User: What is the target, and where does the binder sit on it?

Model: It is a hemerythrin domain-containing protein from Sphingomonas, possibly just one domain of it. The binder, a 117-residue nanobody, sits on a mostly helical surface that mixes hydrophobic and charged side chains. All structures and binding outcomes here are computed, not measured.

User: These are the sequences, numbered sequentially along each chain, with no antibody scheme.

Target: MRIDRKMLGDQHGALEESARALGVVVDAPAPDLEALAKAKWQLGYRLAIHLAHEDQHVYPALKAHPNSRVAHLAGLFEREMGDRDQRFRDYLAIWSSNRVVAEWPAFVKETRLLLAALAQRIKLEEQELYPLIGQDTGR

Starting nanobody: QVQLVESGGGLVQAGGSLRLSCAASGIDLSDAVVAWYRQDPGKQRALVARINYLGGTNYDDSVKGRFTISRDNAKNTVHLQMNSLKPEDTAVYYCNARELARGTTYWGQGTQVTVSS

How do they meet?

Model: The target offers a hydrophobic patch of Leu73, Leu76, Phe77 and Leu132, with Arg69 and His72 toward one end and Glu80, Arg84 and Glu128 nearby. The nanobody meets it with Ser30 and Asp31 from CDR1, Tyr53 and Leu54 from CDR2, and Arg98, Leu100, Ala101 and Arg102 from CDR3. Each candidate is compared with the reference, the best design so far.

User: The binder's Ser30 hydrogen-bonds through its backbone to the target's Arg69. Assume S30G is introduced. Is binding predicted to drop?

Model: No, it is predicted to stay about level, and the starting design remains the reference. Glycine keeps the backbone bond, which suggests the serine hydroxyl adds little.

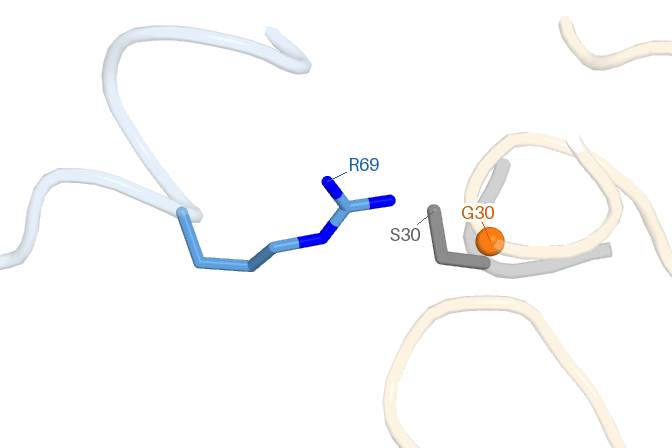
S30G beside the target's Arg69, with the old side chain in gray, the new residue in orange and target residues in blue. These views use one predicted model apiece and draw its polar contacts as dashes; some don't hold up in repeat predictions, and the text doesn't count them.

User: The binder's Ala101 rests against the target's Phe77 and Glu80, with backbone hydrogen bonds to Arg84 and Glu128. Explain what A101G does to binding.

Model: It enhances predicted binding and becomes the reference. The pose shifts, and Gly101 bonds through its backbone to Glu80. The binder's Val33 now touches Glu128, and its Arg98 gains a salt bridge to Glu80 while approaching the like-charged Arg84. Leu100 loses Glu128, and Arg102 loses its packing against Glu80. Removing the methyl group may let CDR3 settle more comfortably.

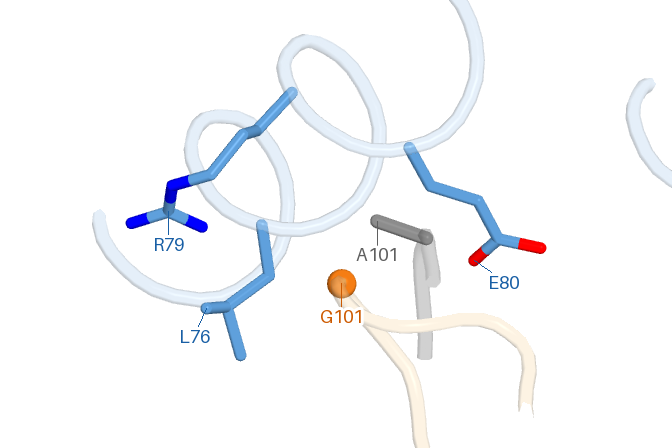
A101G near the target's Leu76, Arg79 and Glu80, with the old binder laid onto the new pose.

User: The binder's Tyr53 lies against the target's Leu73 and Glu128 and hydrogen-bonds to the Glu128 backbone. Where does Y53W stand relative to the reference?

Model: Far behind in predicted binding, with no reliable placement on the target. Tryptophan is larger and lacks the hydroxyl, which may matter with the loops arranged as they are here.

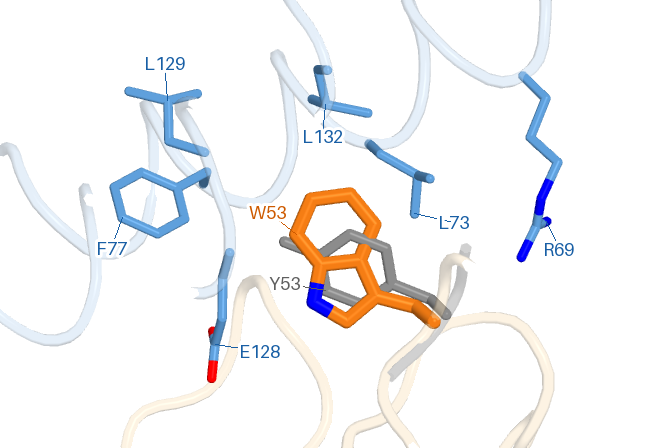
Y53W among the target's Arg69, Leu73, Phe77, Glu128, Leu129 and Leu132.

User: Gly103 in CDR3 only grazes the target's Glu80 and Arg84. With G103S, is binding predicted to drop?

Model: Yes, it is, and the pose becomes uncertain. Such faint contacts don't explain the loss. Perhaps the loop needs a backbone shape that glycine adopts more easily.

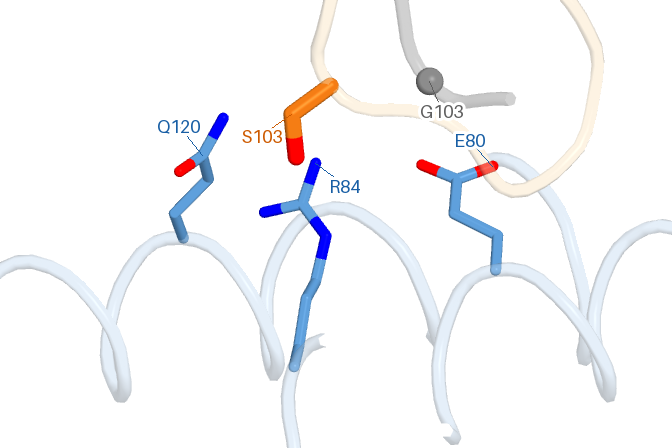
G103S near the target's Glu80, Arg84 and Gln120, with the variant laid onto the earlier design's pose.

User: The next candidate combines S30Q, V33L and L100K. Ser30 bonds to the target's Arg69, Val33 touches Glu128, and Leu100 nestles against Leu73, Leu76 and Phe77. What does the combination do?

Model: It greatly impairs predicted binding, leaving no trustworthy pose. Burying lysine's charge in a hydrophobic patch is a plausible cause, but this candidate cannot separate the three changes.

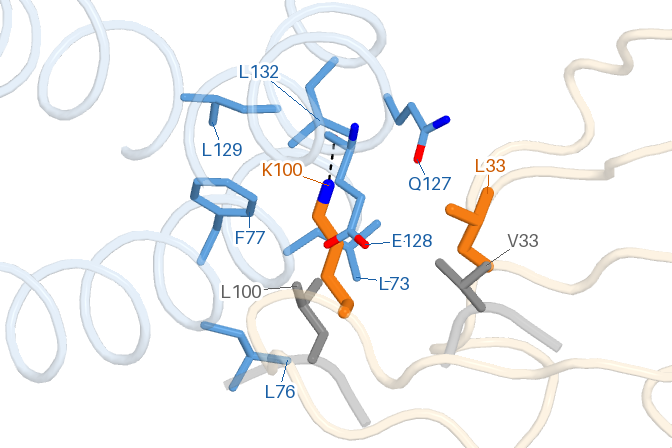
L100K and V33L with target residues including Leu73, Leu76, Phe77 and Glu128.

User: The binder's Gly101 has its backbone bond to the target's Glu80. Where does G101N stand?

Model: Far behind the reference in the predictions, without a dependable pose. Since glycine also outperforms alanine here, the position probably has little room for a side chain or needs an especially flexible backbone.

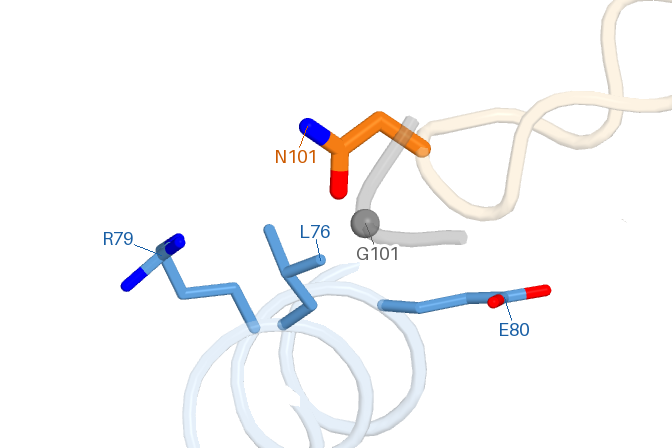
G101N beside the target's Leu76, Arg79 and Glu80.

User: The binder's Asp31 forms a salt bridge with the target's Arg69, hydrogen-bonds to His72 and leans on Leu76. Suppose D31K is made. Is binding predicted to drop?

Model: Yes, sharply, and no clear binding mode emerges. Reversing the charge likely turns attraction to Arg69 into repulsion and gives up the carboxylate that partners His72.

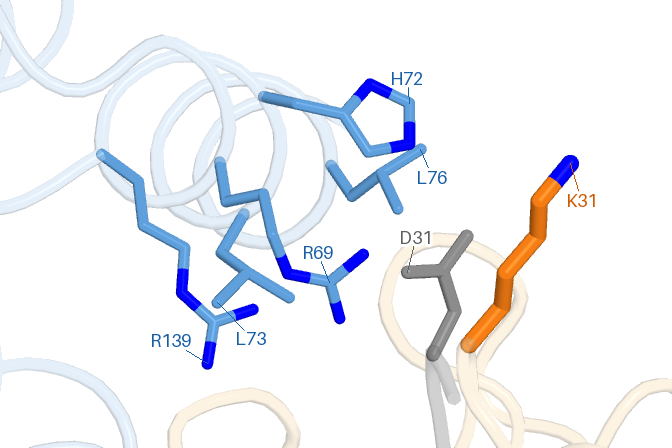
D31K with the target's Arg69, His72, Leu73, Leu76 and Arg139.

User: The binder's Leu100 sits on the target's Leu73, Leu76 and Phe77. Explain what L100F does.

Model: It enhances predicted binding and is carried forward. The pose shifts, with Phe100 keeping Leu73 and Phe77, leaving Leu76, and reaching Glu128 and Leu132. The broad ring probably spans the patch better.

Elsewhere, the binder's Tyr53 gains a backbone hydrogen bond to Arg69, Gly101 gains one to Glu128, and Arg102 forms a salt bridge with Glu80. Val33 and Tyr53 lose their contacts with Glu128.

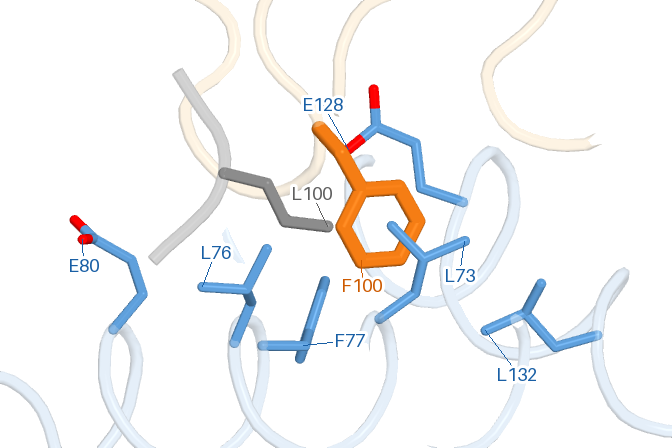
L100F among the target's Leu73, Leu76, Phe77, Glu80, Glu128 and Leu132.

User: Given that salt bridge from the binder's Arg102 to the target's Glu80, where does R102Y stand?

Model: Far behind the reference in modelled binding, and its placement is unresolved. Tyrosine cannot supply a positive charge, so the loop likely loses an anchor on Glu80.

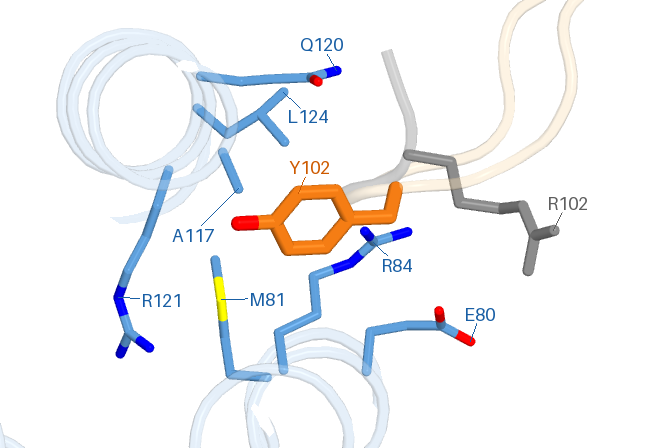
R102Y with target residues including Glu80, Met81, Arg84 and Leu124.

User: The binder's Ser30 still holds the target's Arg69 through its backbone. If S30E is introduced, is binding predicted to drop?

Model: No, it is predicted to rise, and this becomes the reference. Glu30 keeps the backbone bond, lies along Arg69 and forms a salt bridge with it, while neighbouring Asp31 picks up Leu73. Glutamate seems to exploit a charge that serine and glycine cannot pair with.

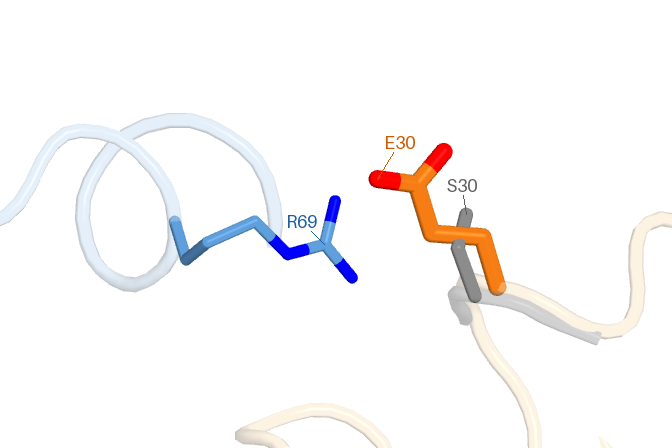
S30E beside the target's Arg69.

User: The binder's Phe100 contacts the target's Leu73, Phe77, Glu128 and Leu132. What does F100I do to binding?

Model: It impairs predicted binding, so phenylalanine stays. Ile100 touches Leu73, Leu76, Phe77 and Glu128 but misses Leu132. The binder's Tyr53 gains Glu128 and Leu54 gains Leu132, yet these apparently cannot make up for the ring's reach across the patch.

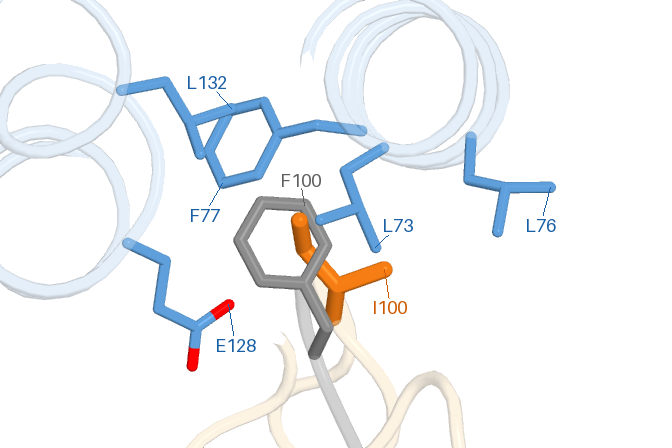
F100I among the target's Leu73, Leu76, Phe77, Glu128 and Leu132.

User: Now take A32S, V33L and Y53W together. Ala32 and Val33 have no consistent target contact, while Tyr53 touches the target's Leu73 and bonds through its backbone to Arg69. Where does this candidate stand?

Model: Ahead of the reference in predicted binding, so all three changes are kept. Ser32 and Leu33 make no lasting contact either. Trp53 preserves tyrosine's contacts and adds packing against Glu128.

Y53W alone fares badly in the earlier design, so context evidently matters. Tyrosine's bond to the Glu128 backbone is already gone in the Phe100 pose, perhaps making the swap cheaper, and Ser32 or Leu33 might help seat the ring. No single change can take the credit.

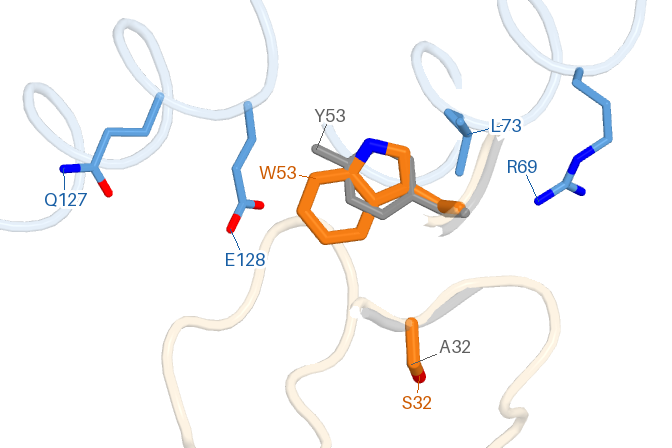
Y53W and A32S with the target's Arg69, Leu73, Gln127 and Glu128.

User: In this reference, Phe100 still spans the target's Leu73, Phe77, Glu128 and Leu132. Assume F100L is introduced. Is binding predicted to drop?

Model: Yes, steeply. The pose shifts, and Leu100 covers Leu73, Leu76 and Phe77. The binder loses the Glu30 salt bridge to Arg69, the Asp31 contact with Leu73 and the Gly101 bond to Glu128. Leu54 gains Leu132, and Arg98 pairs with Glu80 but nears the positive Arg84. The ring thus appears to set the pose that other contacts depend on.

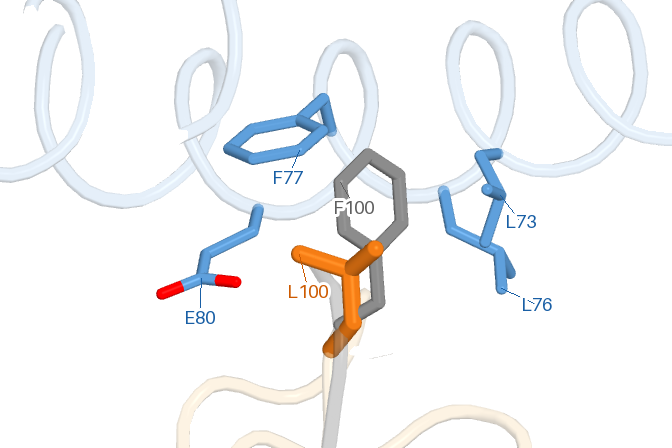
F100L near the target's Leu73, Leu76, Phe77 and Glu80, with the old binder laid onto the new pose.

User: Consider W53Y, F100L and G101A together. Trp53 meets the target's Arg69, Leu73 and Glu128, Phe100 covers the hydrophobic patch, and Gly101 bonds to Glu128. Explain their effect.

Model: They greatly impair predicted binding, and the reference stands. Tyr53 keeps tryptophan's contacts and adds a bond to the Glu128 backbone. Leu100 retains Leu73, Phe77 and Glu128 but not Leu132. Ala101 touches Phe77 and Glu80, with backbone bonds to Arg84 and Glu128. Extra contacts evidently need not mean a better fit. F100L is very costly alone and could explain much of the loss.

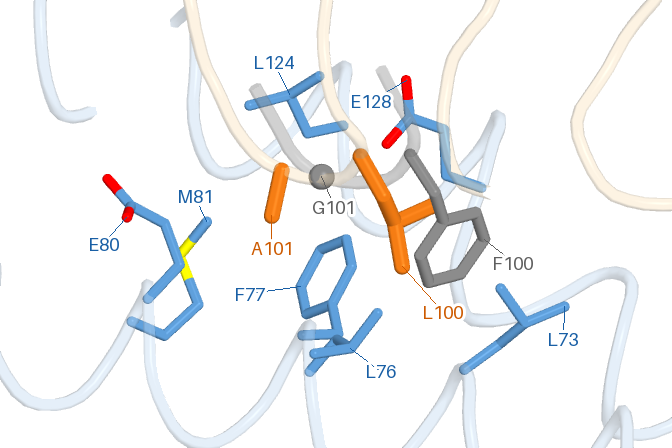
G101A and F100L with target residues including Leu73, Phe77, Glu80 and Glu128.

User: The binder's Trp53 lies against the target's Leu73 and Glu128, with a backbone bond to Arg69. Where does W53F stand?

Model: Behind the reference in predicted binding. Phe53 has the same partners, so the contacts don't explain the gap. Tryptophan's larger surface may simply fill the space better in this design.

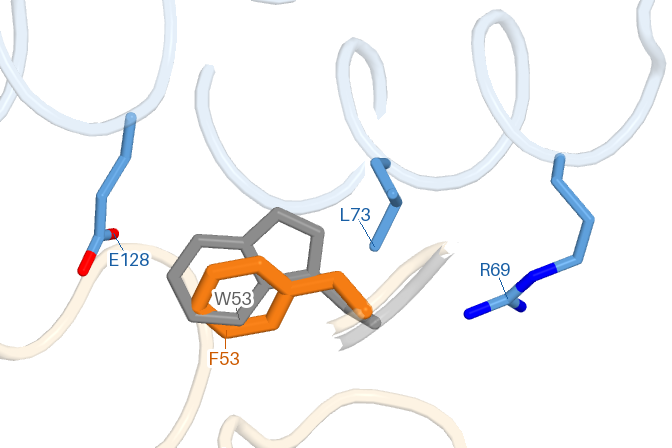
W53F beside the target's Arg69, Leu73 and Glu128.

User: Which design is best overall?

Model: The one carrying S30E, A32S, V33L, Y53W, L100F and A101G. It is predicted to bind far better than the start, with a confidently modelled interface.

Its sequence: QVQLVESGGGLVQAGGSLRLSCAASGIDLEDSLVAWYRQDPGKQRALVARINWLGGTNYDDSVKGRFTISRDNAKNTVHLQMNSLKPEDTAVYYCNAREFGRGTTYWGQGTQVTVSS

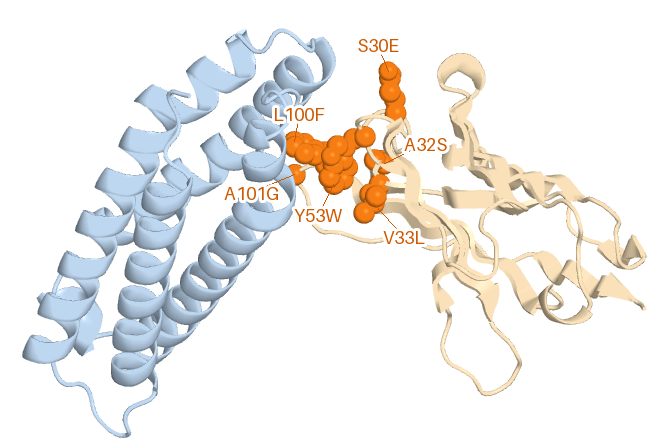
The whole final complex, with the target in pale blue, the binder in pale orange and side chains that differ from the start as orange spheres.

User: What does this target want from a binder?

Model: The predictions favor an aromatic centre flanked by complementary charges. The binder's Phe100 spans the target's Leu73, Phe77, Glu128 and Leu132. Trp53 adds packing on Leu73 and Glu128, though it is favored only in the later design, alongside Ser32, Leu33 and Phe100. Leu54 contacts Arg69, Leu73 and Gln135, but is never varied.

At the edges, the predictions favor acidic side chains at binder positions 30 and 31 facing the target's Arg69, and arginine at 102 facing Glu80. Arg98, also never varied, pairs with Glu128. Glycine is preferred at 101 and 103, probably for loop shape.

They disfavor a positive charge at 31, losing the charge at 102, adding side chains at those glycines, and replacing the ring at 100 with leucine, isoleucine or, probably, lysine.